Researcher: The target is ribosome maturation factor RimP from Erysipelotrichaceae, or possibly one domain of it. Its sequence is: MENIDKLTKLFQPVFDECHVRLYEIVWLGNEKTLQVAIDNDAHAIDLDICAEVSEKLGVVLDKYDPIKEEYSLEVCSPGAEREIKDYAEFEQLVDEYIYVELKEPFKNMVEITGYVRSASVDAIELEYRDKAVKRTATIEKNNIRFARLAIKL

The starting design is a 92-residue minibinder: NNLKDKFRKFNEDGYIDQLIYFILKEVQKNIKDKEKVKEAFEEQLEKIKKYFDKEHIKELLKRISKVIEKIRDPEFREYMIEFKRLVEKLLQ

Computed backbone of the complex, before any changes:
Amino acid sequence: MENIDKLTKLFQPVFDECHVRLYEIVWLGNEKTLQVAIDNDAHAIDLDICAEVSEKLGVVLDKYDPIKEEYSLEVCSPGAEREIKDYAEFEQLVDEYIYVELKEPFKNMVEITGYVRSASVDAIELEYRDKAVKRTATIEKNNIRFARLAIKL
Amino acid sequence: NNLKDKFRKFNEDGYIDQLIYFILKEVQKNIKDKEKVKEAFEEQLEKIKKYFDKEHIKELLKRISKVIEKIRDPEFREYMIEFKRLVEKLLQ
């Protein structure tokens, strides 16, 4: 199994060149697949971007040959409802629709879905609906157990 | 199992999900601007032609249909139904 930290360092120049950032590198052992999830400031990773990054990562992988077994490379977006793992990212998610689970309840809610209206180092402001009423919750980042993007369907 | 067999493959299944995600976000973002939604549809249809064969397009249509079943907002749903129809024409 390949060392993810080493792969991240090898790939970083490609991410910089393509104006993308790494969301996650995962080795899917059952599928023999190296999955590289990327994002950008617009949160708009299309097929052309994925193809470009995949080709350039392929050149890096061919040059350094860091994985000693047969595998596939998959370059993709993190998905419409991807987990938000680094809570510093909330500062770049203003006006995005998200879902959070809380360690301690906020007004008897252990989960809130809503729009990020602001974010600071320590907290986020979520606009959510309580029935027909828009309300705002100030949620401490250290009170978040799990967070992900959401699509308002 | 030789070194050339380590070469990565373009994973069209992952790109099917990614295309769906991209168009959902574009429609959601631009729901009040019909021309921006139409532009986004045209752009994605060109990428489908560029990257997907007919079997991938059939799978794309199956997944679009499942997403449409989950959409509650009528205007959003109508846009996605129209996108599905445009993708279906690529198989003709």

Where does it sit?

Modeller: It covers target Leu47 and Asp48 on a helix, a strand around Glu74, and the chain's end, Ile151 to Leu153. All structures and binding outcomes here come from computation rather than measurement. Each candidate is compared with the template, meaning the best design so far.

Researcher: Binder Lys25 forms a salt bridge with target Glu96. Which way does affinity move with K25I?

Modeller: Predicted affinity stays about level, so the template stands. Ile25 rests against target Ala80, and the binder gains contacts at Ala150 and Ile151. These may offset the lost bridge, or the bridge may matter little.

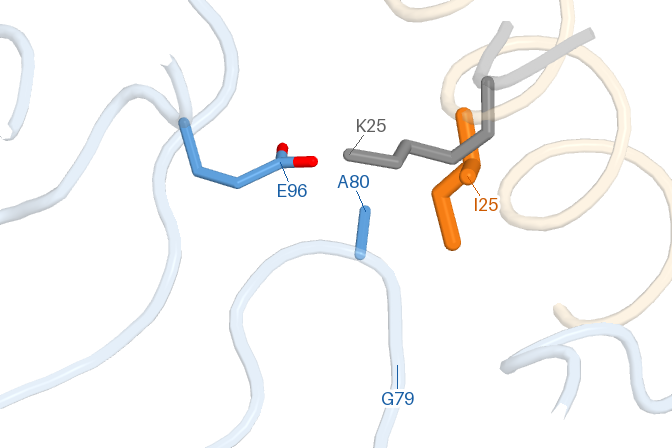
K25I near target Gly79, Ala80 and Glu96, with the old side chain gray, the new one orange and target residues blue. Each close-up shows one of several predicted models, with close polar atoms joined by dashes; the text follows the consensus of the predictions, so the two can differ.

Researcher: Binder Phe7 has no steady contact, Gly14 grazes target Glu74, and Tyr15 lies against Leu47, Cys50 and Val75. Do F7G, G14K and Y15W together sacrifice binding strength?

Modeller: No, predicted strength improves, and this becomes the template. The pose shifts, with Gly7 still free and Lys14 reaching target Cys76. Trp15 keeps Leu47, Cys50 and a hydrogen bond to Val75's backbone. Its larger ring may suit that hydrophobic patch, but no swap is isolated.

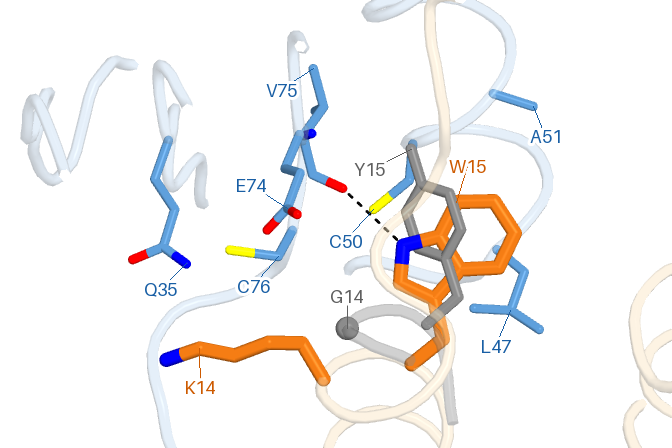
Y15W and G14K beside target Leu47, Cys50, Glu74, Val75 and Cys76.

Researcher: Binder Phe22 leans on target Ala44. I'm curious whether F22N holds the target more firmly.

Modeller: Yes, more firmly in the prediction, and we keep it. Asn22 retains Ala44 and hydrogen-bonds to the backbone of target Ile45. As the pose shifts, binder Trp15 gains contacts while Leu24 leaves target Ile151. A small amide probably suits exposed loop backbone better than a phenyl ring does.

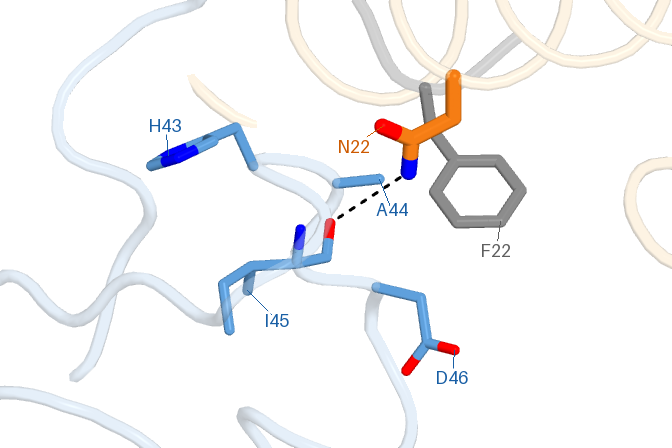
F22N beside the target loop from His43 to Asp46.

Researcher: Binder Gln18 hydrogen-bonds to target Ser77, and Leu24 touches Leu153. Any binding benefit from Q18E with L24G?

Modeller: None. The pair is a large predicted liability, and we drop it. No reliable pose emerges, so there are no contacts to interpret. Glutamate may be unwelcome near target Asp46, while glycine removes a hydrophobic side chain and can loosen a helix. Either could be responsible.

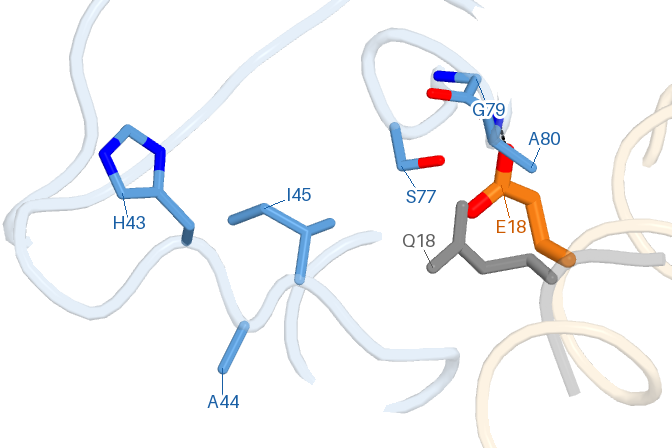
Q18E with target Ile45, Ser77, Gly79 and Ala80.

Researcher: Binder Tyr21 rests on target Ala80 and Ile151. Is Y21R an improvement over the template?

Modeller: No, it's a predicted step backward, so tyrosine stays. Arg21 forms a salt bridge with target Glu96, hydrogen-bonds to the Ala80 and Ala150 backbones and touches Leu149, but loses Ile151. Those polar bonds must compete with water and apparently don't replace a ring on nonpolar surface.

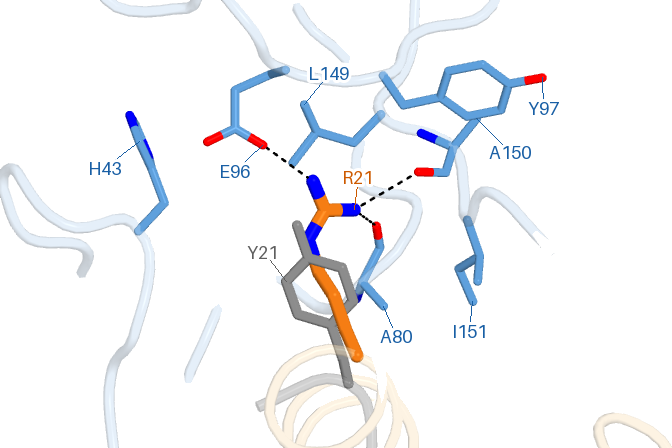
Y21R among target Ala80, Glu96, Leu149, Ala150 and Ile151.

Researcher: Binder Gln28 hydrogen-bonds to the backbone of target Lys152, which Phe76 only brushes. Where does affinity go with Q28N and F76L?

Modeller: Upward, as predicted, giving a new template. Asn28 keeps the bond and Leu76 settles against target Leu153. Elsewhere, binder Asn1 gains target Asp62, while Asn11 loses its bond to Glu74. A closer fit around the target's tail is plausible, though neither swap can claim the credit.

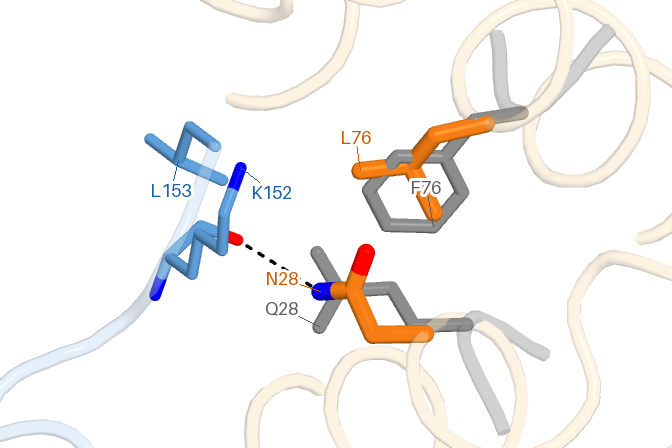
Q28N and F76L beside target Lys152 and Leu153.

Researcher: Binder Trp15 now spans target Ile45, Asp46, Leu47, Cys50, Cys76 and Ser77. Does W15K cost binding strength?

Modeller: Yes, predicted strength falls, and tryptophan stays. Of those partners, Lys15 keeps only Leu47. A thin, charged chain probably cannot cover this patch as a broad ring does.

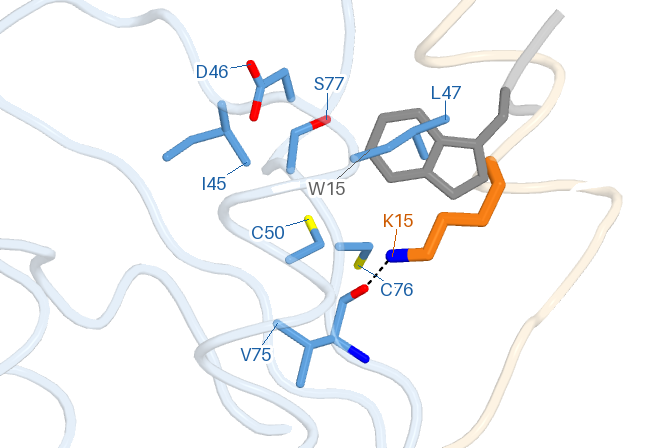
W15K among target Ile45, Leu47, Cys50, Cys76 and Ser77.

Researcher: Binder Gln18 still touches and hydrogen-bonds to target Ser77. Does Q18L leave the target more firmly bound?

Modeller: Yes, the modelled grip is firmer, and the swap is carried forward. Leu18 gives up the bond but nestles against target Ile45, Asp46 and Ser77. Binder Trp15 regains its bond to Val75's backbone, and Lys47 pairs with target Asp48. Nonpolar filling seems worth more here than the hydrogen bond.

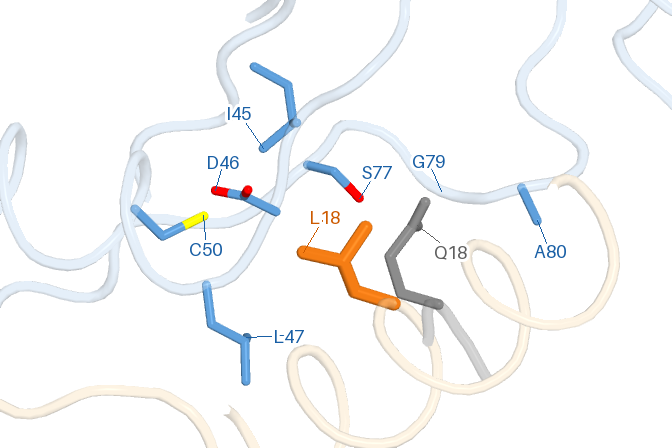
Q18L among target Ile45, Asp46, Leu47 and Ser77.

Researcher: Binder Phe10 and Glu12 have no steady contacts, while Lys25 bonds to target His43's backbone and Glu96. Any benefit from F10V, E12K and K25R?

Modeller: Yes, a predicted benefit, and all three join the template. Yet Val10 merely skims target Ser54 and Leu73, Lys12 skims Glu74, and Arg25 skims His43 and Glu96. The pose shifts, and binder Lys9 and Asn11 pair backbone to backbone with target Tyr71 and Leu73, while Arg8 lies against Tyr71. That strand pairing may explain the gain, though which swap promotes it is unclear.

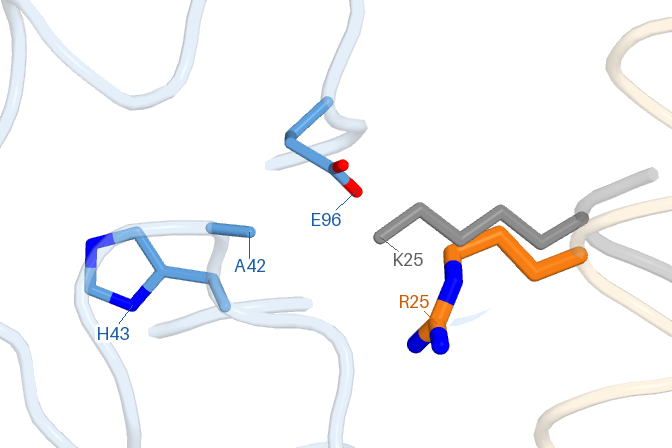
K25R near target Ala42, His43 and Glu96.

Researcher: Binder Ile48 and Leu86 make no lasting contact, and Arg72 bonds backbone to backbone with target Leu153. Do I48V, R72E and L86K improve on the template?

Modeller: No, the prediction is on par, and we leave them out. Val48 and Lys86 remain off the interface. Glu72 keeps the backbone bond, which needs no particular side chain.

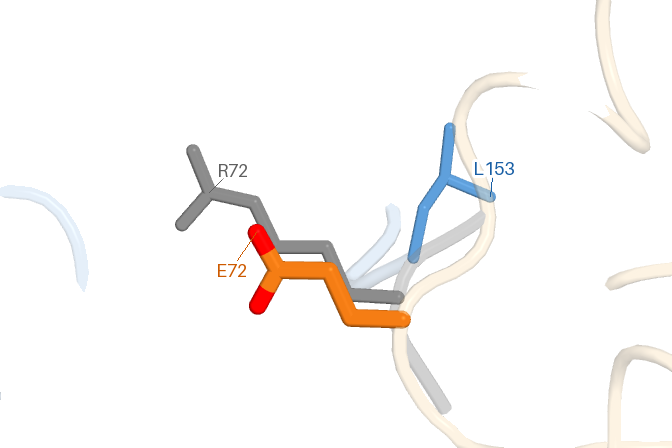
R72E beside target Leu153.

Researcher: Binder Leu18 touches target Ile45, Asp46 and Leu47, Lys62 has no steady partner, and Arg72 holds Leu153's backbone. Which way does affinity move with L18V, K62R and R72E?

Modeller: Downward in the model, so the template is unchanged. Val18 loses Ile45 and picks up Cys76 and Ser77, while the other two positions behave as before. Valine is the likeliest cause, being shorter and less suited to helices, but it isn't tested alone.

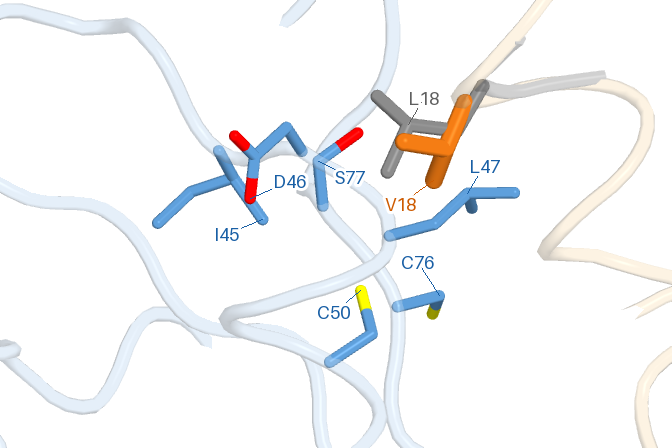
L18V among target Ile45, Asp46, Leu47, Cys76 and Ser77.

Researcher: Binder Ser65, in the third helix, has no steady target contact. Does S65A sacrifice any strength?

Modeller: No, predicted strength is about the same, and serine stays. Alanine generally favors helices, but it makes no contact here either.

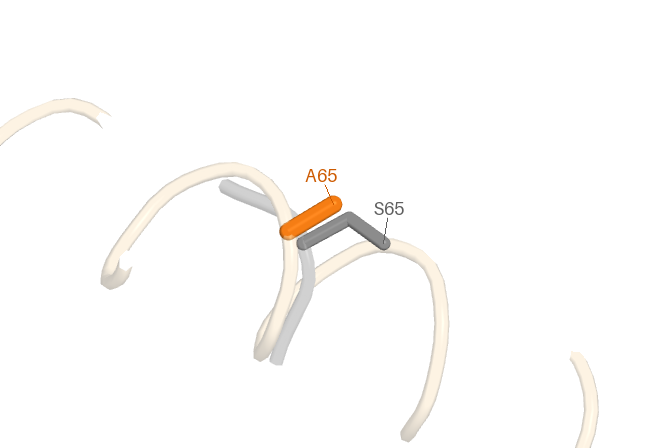
S65A, with no target residue close enough to draw.

Researcher: Binder Lys32, in a loop, also lacks a steady partner. Is the target held more firmly with K32E?

Modeller: No, about as firmly by prediction, so we keep lysine. Glu32 is probably too far from the target for the charge reversal to matter.

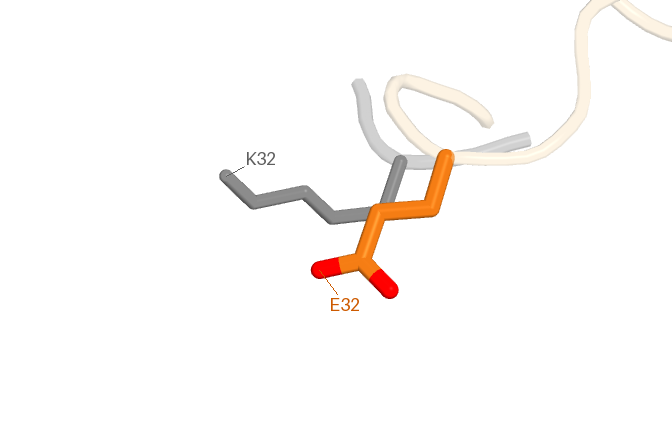
K32E, with no target residue within drawing range.

Researcher: Binder Asn28 bonds to target Lys152's backbone. Tyr51 touches Leu47 and Ala51 and hydrogen-bonds to Asp48, and Phe52 touches Leu47. Any benefit from N28Y, Y51F and F52T?

Modeller: None. Predicted binding is far weaker, and we discard them. Tyr28 bonds to target Tyr115 instead, Phe51 lacks the hydroxyl for Asp48, and Thr52 loses Leu47. The pose shifts and the strand pairing slips from target Tyr71 and Leu73 to Leu73 and Val75. With several anchors disturbed together, the blame can't be divided.

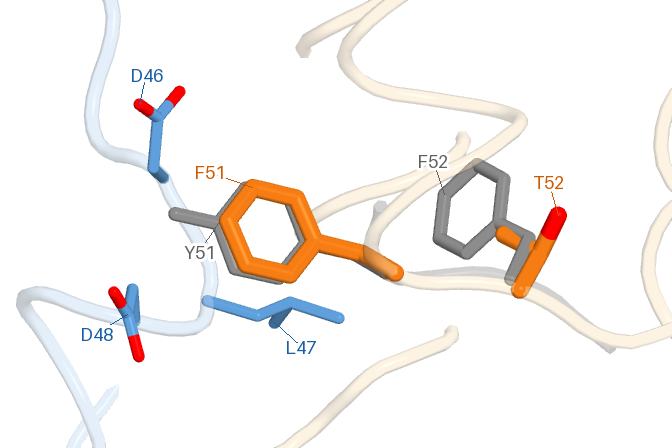
Y51F and F52T near target Asp46, Leu47 and Asp48, with the old binder laid onto the new pose.

Researcher: Binder Ile23, in the first helix, makes no steady contact. Is I23V an improvement?

Modeller: No, it's predicted to be on par, and isoleucine stays. Val23 is likewise off the interface, so trimming one carbon seems harmless.

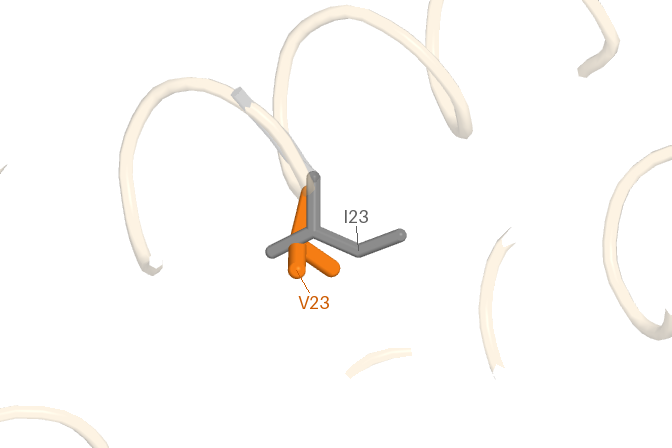
I23V, with no target residue near enough to show.

Researcher: Binder Lys14 touches target Glu74 and Cys76, and its backbone bonds to Glu74. Where does K14Y take affinity?

Modeller: Predicted affinity goes down, so lysine remains. Tyr14 keeps those contacts and adds a hydrogen bond to target Ser77, but binder Asp13 loses its backbone bond to Glu74. That loss, or removing positive charge near Glu74, may outweigh the addition.

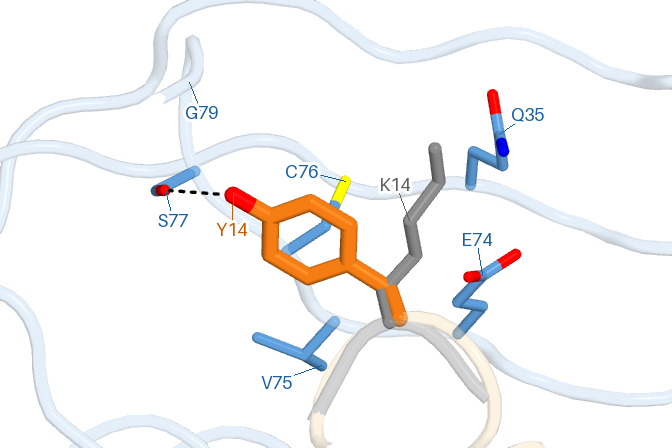
K14Y beside target Glu74, Cys76 and Ser77.

Researcher: Binder Leu24 sits against target Ile151 and Leu153. Does L24H give up binding strength?

Modeller: Yes, the computed strength drops, and leucine stays. His24 keeps Ile151 and bonds to Lys152's backbone, but binder Asn28 loses its own bond there, and both His24 and Leu76 are without Leu153. A polar ring probably disrupts this small hydrophobic cluster.

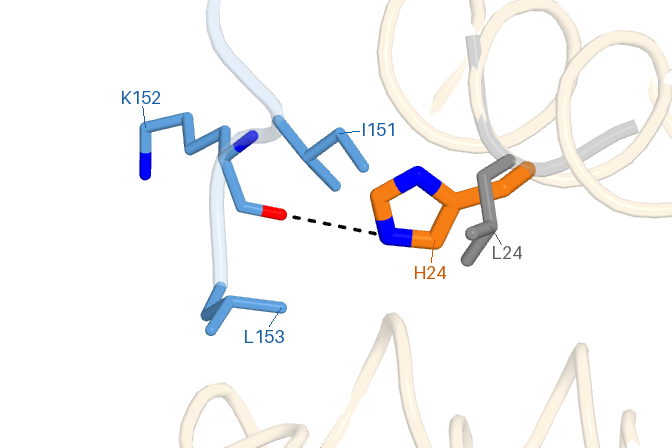
L24H beside target Ile151, Lys152 and Leu153.

Researcher: Which design comes out best overall?

Modeller: The template completed by F10V, E12K and K25R, which also carries F7G, G14K, Y15W, Q18L, F22N, Q28N and F76L. It is predicted to bind far better than the start, with a confidently modelled interface. Its sequence is: NNLKDKGRKVNKDKWIDLLIYNILREVNKNIKDKEKVKEAFEEQLEKIKKYFDKEHIKELLKRISKVIEKIRDPELREYMIEFKRLVEKLLQ

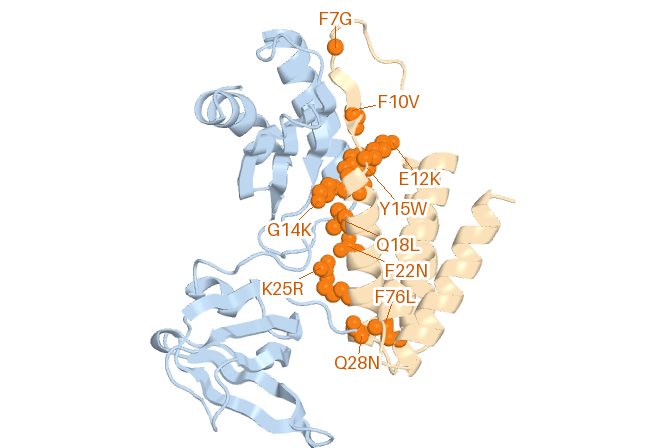
The final complex, with the target pale blue, the binder pale orange and side chains that differ from the start as orange spheres.

Researcher: What does this target want from a binder?

Modeller: The predictions favor hydrophobic cover around target Ile45, Leu47 and Cys50, supplied by a broad aromatic at binder position 15 and leucine at 18. Binder Tyr51 and Phe52 add to that cover, while Lys47 and Lys50 meet target Asp48. At position 22, a small amide can reach Ile45's backbone.

Along the target's strand, they favor backbone pairing with Tyr71 and Leu73, and lysine at binder position 14 beside Glu74. Toward the target's tail, they favor binder Tyr21 on Ala80 and Ile151, and Leu24 on Ile151 and Leu153. The best design also places Leu76 against Leu153 and Asn28 against Lys152's backbone.

They argue against charged residues at binder positions 15 and 21, tyrosine at 14 and histidine at 24. The combinations Q18E with L24G, and N28Y with Y51F and F52T, fare worst. Swaps away from the interface do little on their own, and an added hydrogen bond or salt bridge is not expected to pay when it displaces good hydrophobic contact.